# Mutating a nanobody against an Ig-like domain-containing protein

The target was an Ig-like domain-containing protein.

Target sequence: PKSLRTLLQGTRGQDTVTQEDGPVTVKQGQPFHTTCKYHSRLFNALLWYQLRKGQAPQLISYQAGSGPRPSGRITTYLNTTSKSSVLKLEEVELLSDTALYLCAVQ

Starting nanobody, numbered sequentially along the chain: EVKLVESGGGLVQPGGSLRLSCAASGFTLRILRGAWYRQTPGKQRDLVAEIFVGDDWYYGDSVKGRFTISRDNTKNTVYLQMNSLKPEDTAVYYCTAVVRPLDNSLSISISWGQGTQVTVSS

Every structure and binding effect described here was computed, not measured.

## Val53 to Met

Should Val53 to Met be adopted, the prediction ran, the target would be held far more weakly. In the starting template, this CDR2 valine only grazed target Leu100, and the variant had no reliable binding geometry. So light a contact did not explain so large a loss.

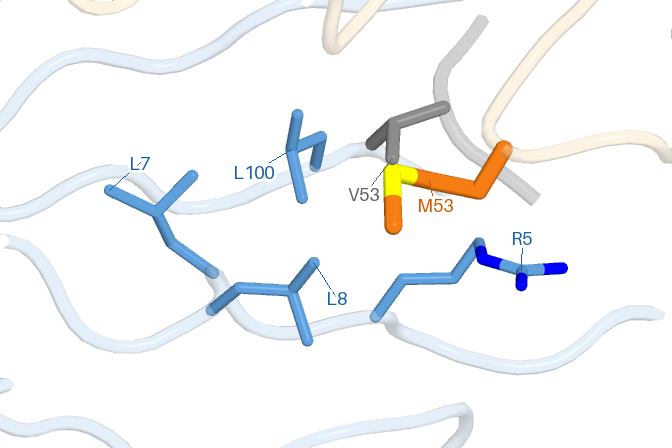
Binder Val53 (gray) to Met (orange), with target Arg5, Leu7, Leu8 and Leu100 in blue. The close-ups each come from a single predicted structure, whose polar contacts are dashed; the discussion ignores those that don't recur across predictions.

## Ser105 to Arg

The Ser105 to Arg substitution reduced predicted affinity for the target. The CDR3 serine had rested against target Gly10 and Thr11 and hydrogen bonded to the Thr11 backbone. Arginine gave up these contacts and merely brushed target Asp15, apparently gaining little from the opposite charge.

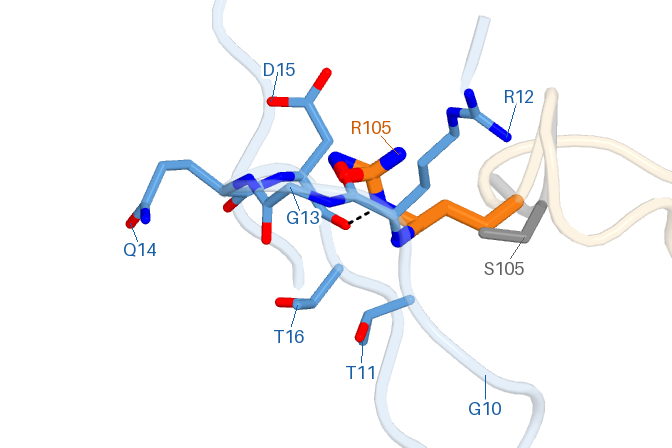
Binder Ser105 to Arg, with the target segment from Gly10 to Thr16.

## Phe52 to Gln

Consider Phe52 to Gln, which worsened modelled binding. The CDR2 phenylalanine had lain against target Leu51 and Lys53, whereas the variant could not be placed with confidence. A flexible, polar amide was probably a poor substitute for a ring covering leucine and the hydrocarbon stem of lysine.

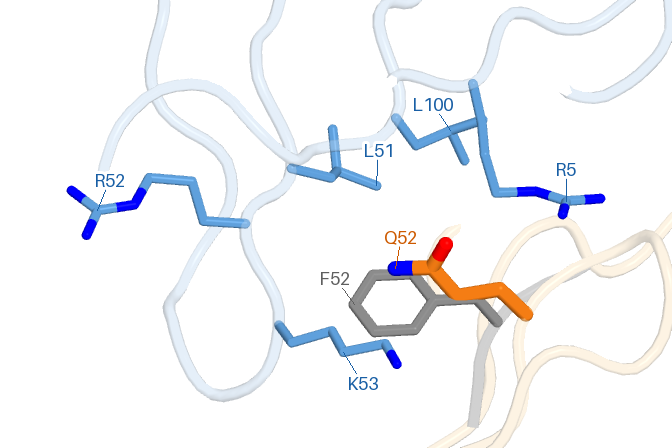
Binder Phe52 to Gln, with target Leu51, Arg52, Lys53 and Leu100.

## Arg100 to Met

In this binder, Arg100 to Met sharply reduced predicted binding. The CDR3 arginine had hydrogen bonded to the backbone of target Cys103, in a strand. Methionine's side chain cannot donate such a bond, which may be why no dependable complex emerged.

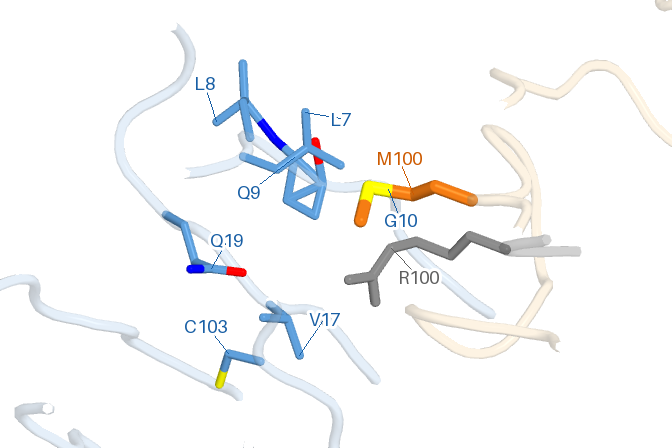
Binder Arg100 to Met, with target Val17, Gln19 and Cys103.

## Phe52 to Tyr

As long as Phe52 to Tyr was included, the binder was expected to underperform the template. The mutation preserved the ring that had met target Leu51 and Lys53, yet left the binding mode uncertain. Together with the glutamine result, this suggested that the site disfavored polar groups, even a single hydroxyl.

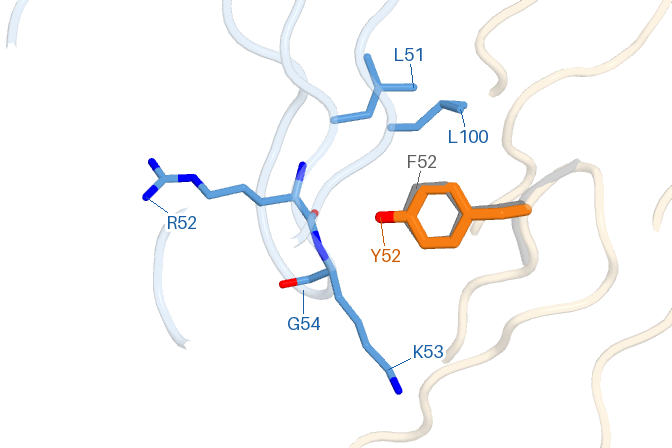
Binder Phe52 to Tyr, with target Leu51, Lys53, Gly54 and Leu100.

## Arg100 to Lys

Were Arg100 to Lys adopted, the target would be held much more weakly, according to the calculation. Lysine kept the positive charge, but the variant found no convincing position on the target. Since methionine had also fared badly, the bond to the target Cys103 backbone plausibly depended on the reach and shape of arginine's guanidinium group.

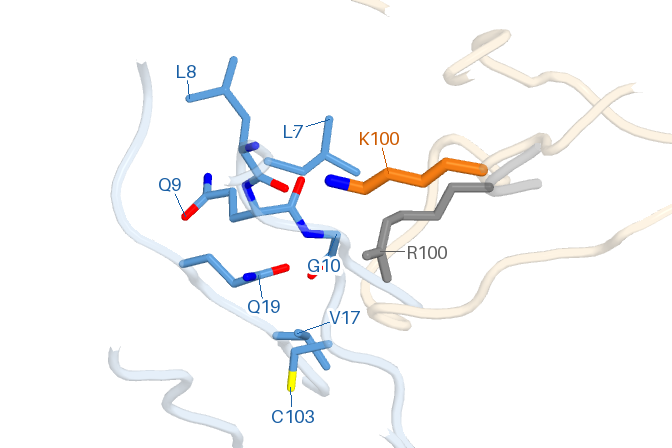
Binder Arg100 to Lys, overlaid on the template's pose, with target Val17, Gln19 and Cys103.

## Leu32 to Phe

The Leu32 to Phe substitution enhanced computed affinity. Leucine at this CDR1 position had touched target Leu102; phenylalanine kept that contact and also reached target Leu8. Elsewhere, binder Phe52 gained a contact with target Leu100. The larger ring seemed to fit this leucine-rich surface more fully, and the variant became the template.

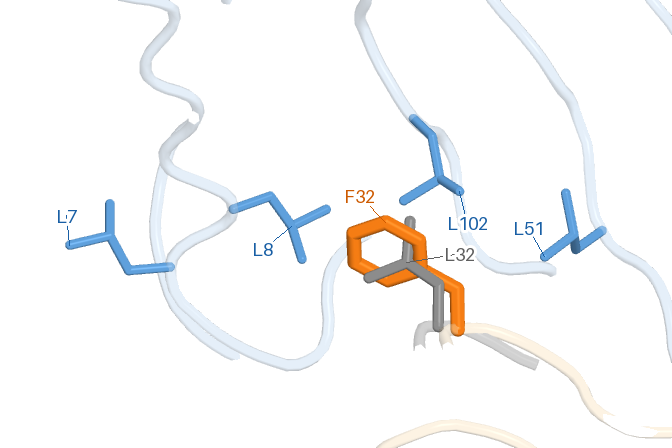
Binder Leu32 to Phe, with target Leu7, Leu8, Leu51 and Leu102.

## Phe52 to Thr

Consider Phe52 to Thr, which greatly worsened predicted binding. In the new template, the ring lay against target Leu51, Lys53 and Leu100, while the variant had no trustworthy placement. Short, polar threonine presumably could not span that patch, in keeping with a preference for a large nonpolar side chain.

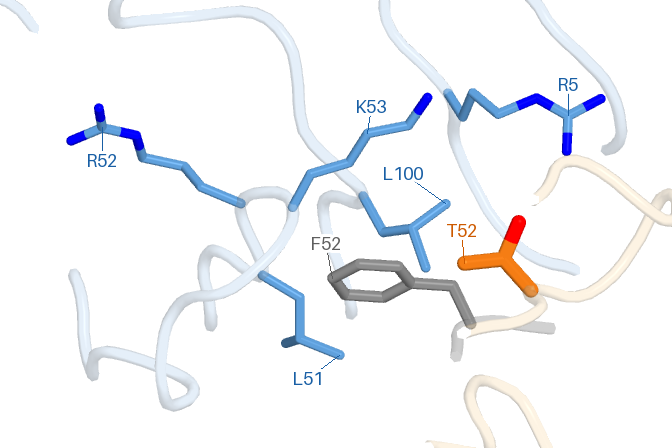
Binder Phe52 to Thr, with target Leu51, Arg52, Lys53 and Leu100.

## Leu106 to Trp

In this binder, Leu106 to Trp reduced modelled binding. The CDR3 leucine had contacted target Asp15, Thr16, Val17 and Val105. Tryptophan retained only the packing and main-chain hydrogen bond with Val105. Binder Ser105 also lost its contact with target Gly10 and its bond to target Thr11, and binder Phe52 parted from target Leu100. The bulky indole may have displaced the loop.

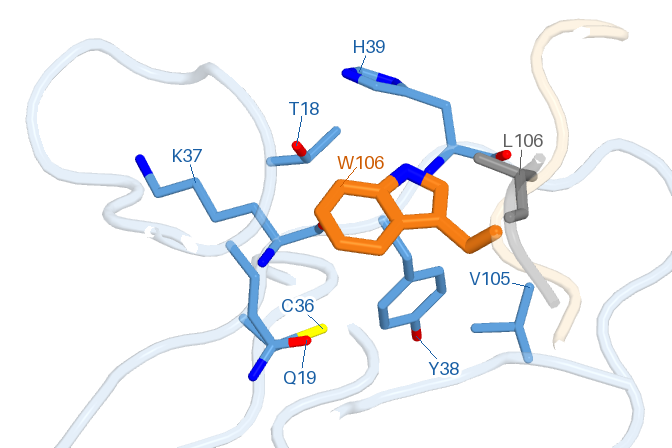
Binder Leu106 to Trp, with target Thr18, Gln19, Tyr38 and Val105.

## Arg33 to Tyr

As long as it carried Arg33 to Tyr, the binder was predicted to fall far short of the template. The CDR1 arginine had leaned on target Pro57, and with tyrosine the arrangement of the complex became doubtful. A rigid ring may have fitted less readily than a flexible chain, but this contact alone did not account for the loss.

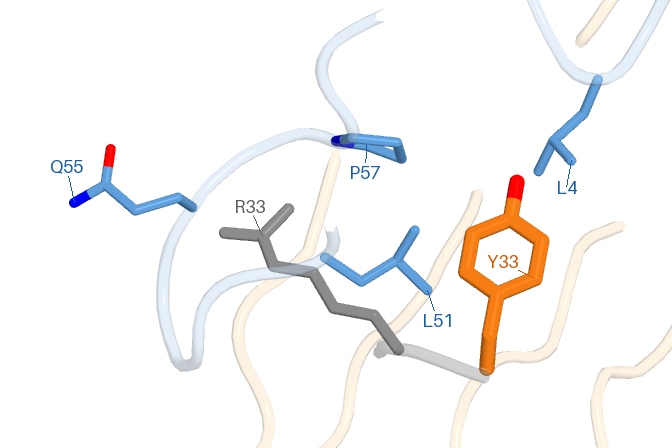
Binder Arg33 to Tyr, with target Leu51, Gln55 and Pro57.

## Leu106 to Gly

Should Leu106 to Gly be adopted, the calculation indicated, the target would be held more tightly. Glycine surrendered leucine's packing but kept the main-chain hydrogen bond to target Val105 and added one to target Asp15. Binder Ser105 also paired with the Asp15 backbone, giving up its contact with target Gly10 and its bond to target Thr11.

Farther away, binder Arg100 gained a hydrogen bond to target Gln19 and binder Arg30 a salt bridge to target Asp21, although binder Glu50 no longer touched target Lys53. Set beside tryptophan, the result suggested that a small, flexible residue let CDR3 lie closer to the target backbone. This variant, carrying Phe32 and Gly106, became the template.

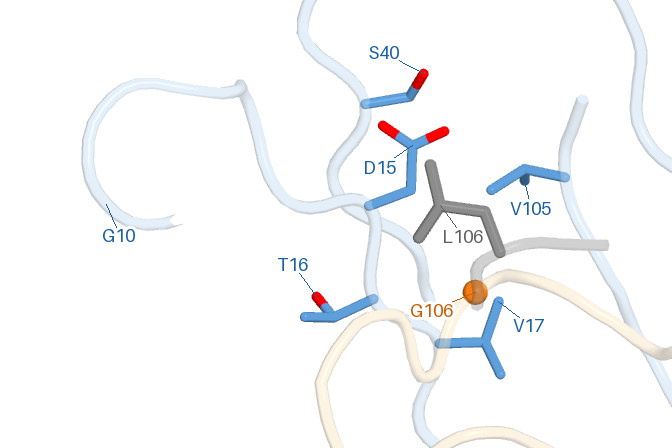
Binder Leu106 to Gly, with target Asp15, Thr16, Val17 and Val105.

## Phe32 to Leu

The Phe32 to Leu substitution, a return to the starting residue, greatly reduced predicted affinity. Both side chains touched target Leu102, so the visible losses lay elsewhere: binder Val98 left target Pro57, binder Ile108 left target Leu102, and binder Ser105 lost its main-chain bond to target Asp15. The ring apparently helped to seat CDR3, and Phe32 was retained.

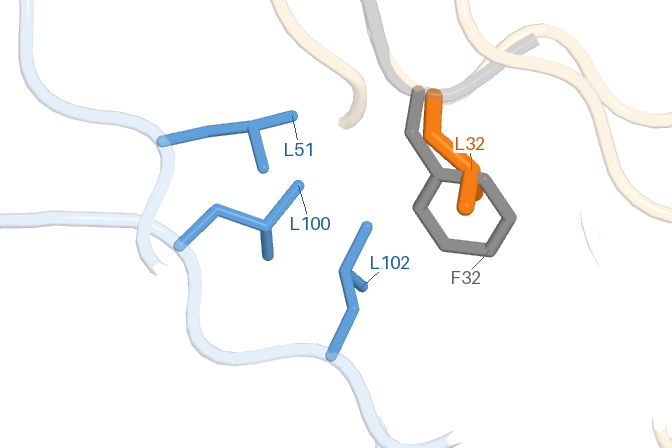
Binder Phe32 to Leu, with target Leu51, Leu100 and Leu102.

## Ile108 to Tyr

Consider Ile108 to Tyr, which made computed binding much worse. The CDR3 isoleucine had nestled against target Tyr49, Leu102 and Ala104, all in strands, whereas the variant yielded no credible complex. Tyrosine was probably too long, or too polar at its tip, for this largely hydrophobic site.

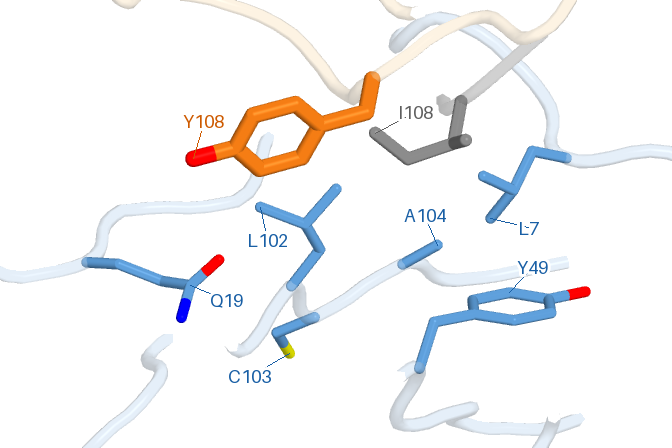
Binder Ile108 to Tyr, with target Tyr49, Leu102 and Ala104.

## Ser105 to Tyr

In this binder, Ser105 to Tyr left predicted binding essentially unaltered. Both residues made the same main-chain hydrogen bond with target Asp15. Arginine had been costly when serine lay against target Gly10 and Thr11, but beside binder Gly106 the position seemed to act mainly through its backbone. The template kept serine.

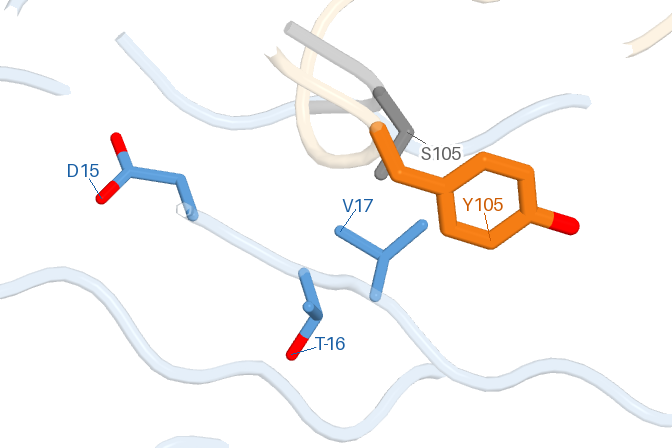
Binder Ser105 to Tyr, with target Asp15, Thr16 and Val17.

## Val98 to Trp

As long as Val98 to Trp was present, the binder was expected to trail the template by a wide margin. The compact CDR3 valine had fitted against target Leu51 and Pro57, and the variant could not be positioned reliably. Both side chains are hydrophobic, so crowding was a likely cause.

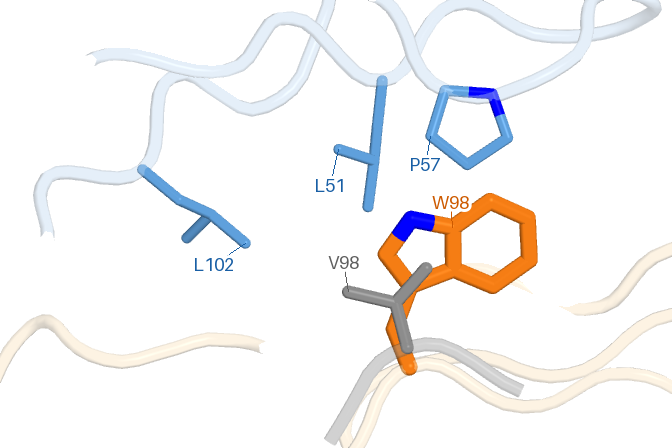
Binder Val98 to Trp, overlaid on the template's pose, with target Leu51, Pro57 and Leu102.

## Tyr58 to His

Were Tyr58 to His adopted, the predicted hold on the target would be tighter. The CDR2 tyrosine had contacted Lys53 and Gly54 in a target loop, and histidine touched only Lys53. Binder Glu50 regained its contact with that lysine, while binder Ser105 lost its backbone-to-backbone bond with target Asp15. The smaller ring may have let CDR2 settle around the lysine, although these mixed changes did not clearly explain the gain. The mutation was kept.

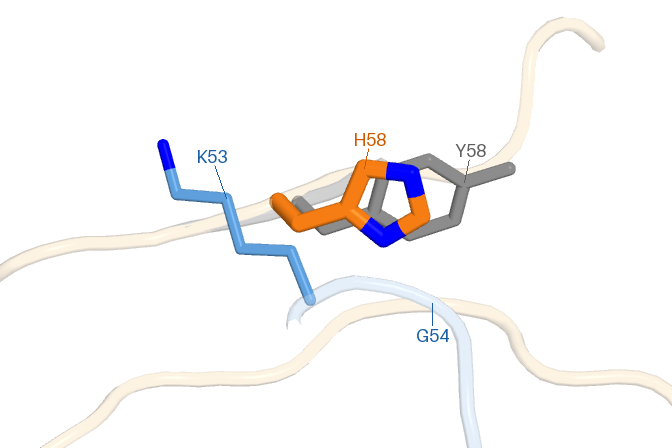
Binder Tyr58 to His, with target Lys53 and Gly54.

## Leu32 to Phe, Tyr58 to His and Leu106 to Gly together

The best design combined these three mutations and was predicted to bind far better than the starting nanobody, with a confidently modelled interface.

Final sequence: EVKLVESGGGLVQPGGSLRLSCAASGFTLRIFRGAWYRQTPGKQRDLVAEIFVGDDWHYGDSVKGRFTISRDNTKNTVYLQMNSLKPEDTAVYYCTAVVRPLDNSGSISISWGQGTQVTVSS

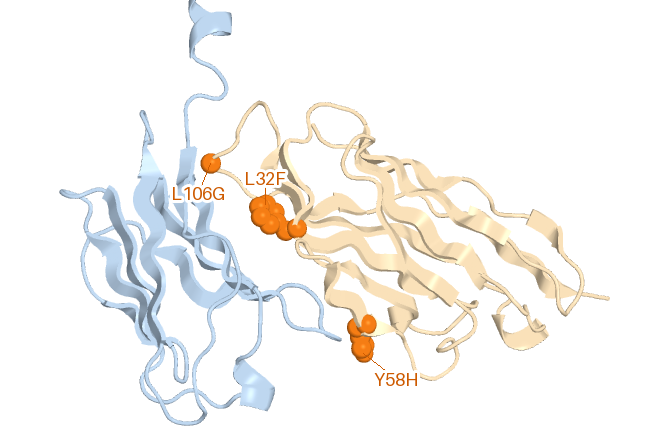
The final complex, with the target in pale blue, the binder in pale orange and the side chains that differ from the start as orange spheres.

## What the predictions favored

The predictions favored a binder that covered the target's hydrophobic strands with well-matched nonpolar side chains. Phenylalanine suited binder position 32, against target Leu102, and position 52, against target Leu51 and the nearby loop residue Lys53. Aliphatic residues were preferred at binder Val98, against target Leu51 and Pro57, and at binder Ile108, against target Tyr49, Leu102 and Ala104.

Polar contacts completed the modelled interface. Binder Arg100 hydrogen bonded to target Gln19 and the Cys103 backbone, while binder Gly106 paired with the main chain of target Asp15 and Val105. Binder Glu50, Asp56 and His58 gathered around target Lys53, with Asp56 forming a salt bridge, although the two acidic residues were never varied. Binder position 105 tolerated tyrosine once Gly106 was present.

The binder changes to avoid, by these predictions, were tryptophan at 98 or 106, tyrosine at 33 or 108, more polar residues at 52, methionine at 53, a return to leucine at 32 and, at least beside Leu106, arginine at 105. At position 100 they favored arginine itself, even over the similarly charged lysine.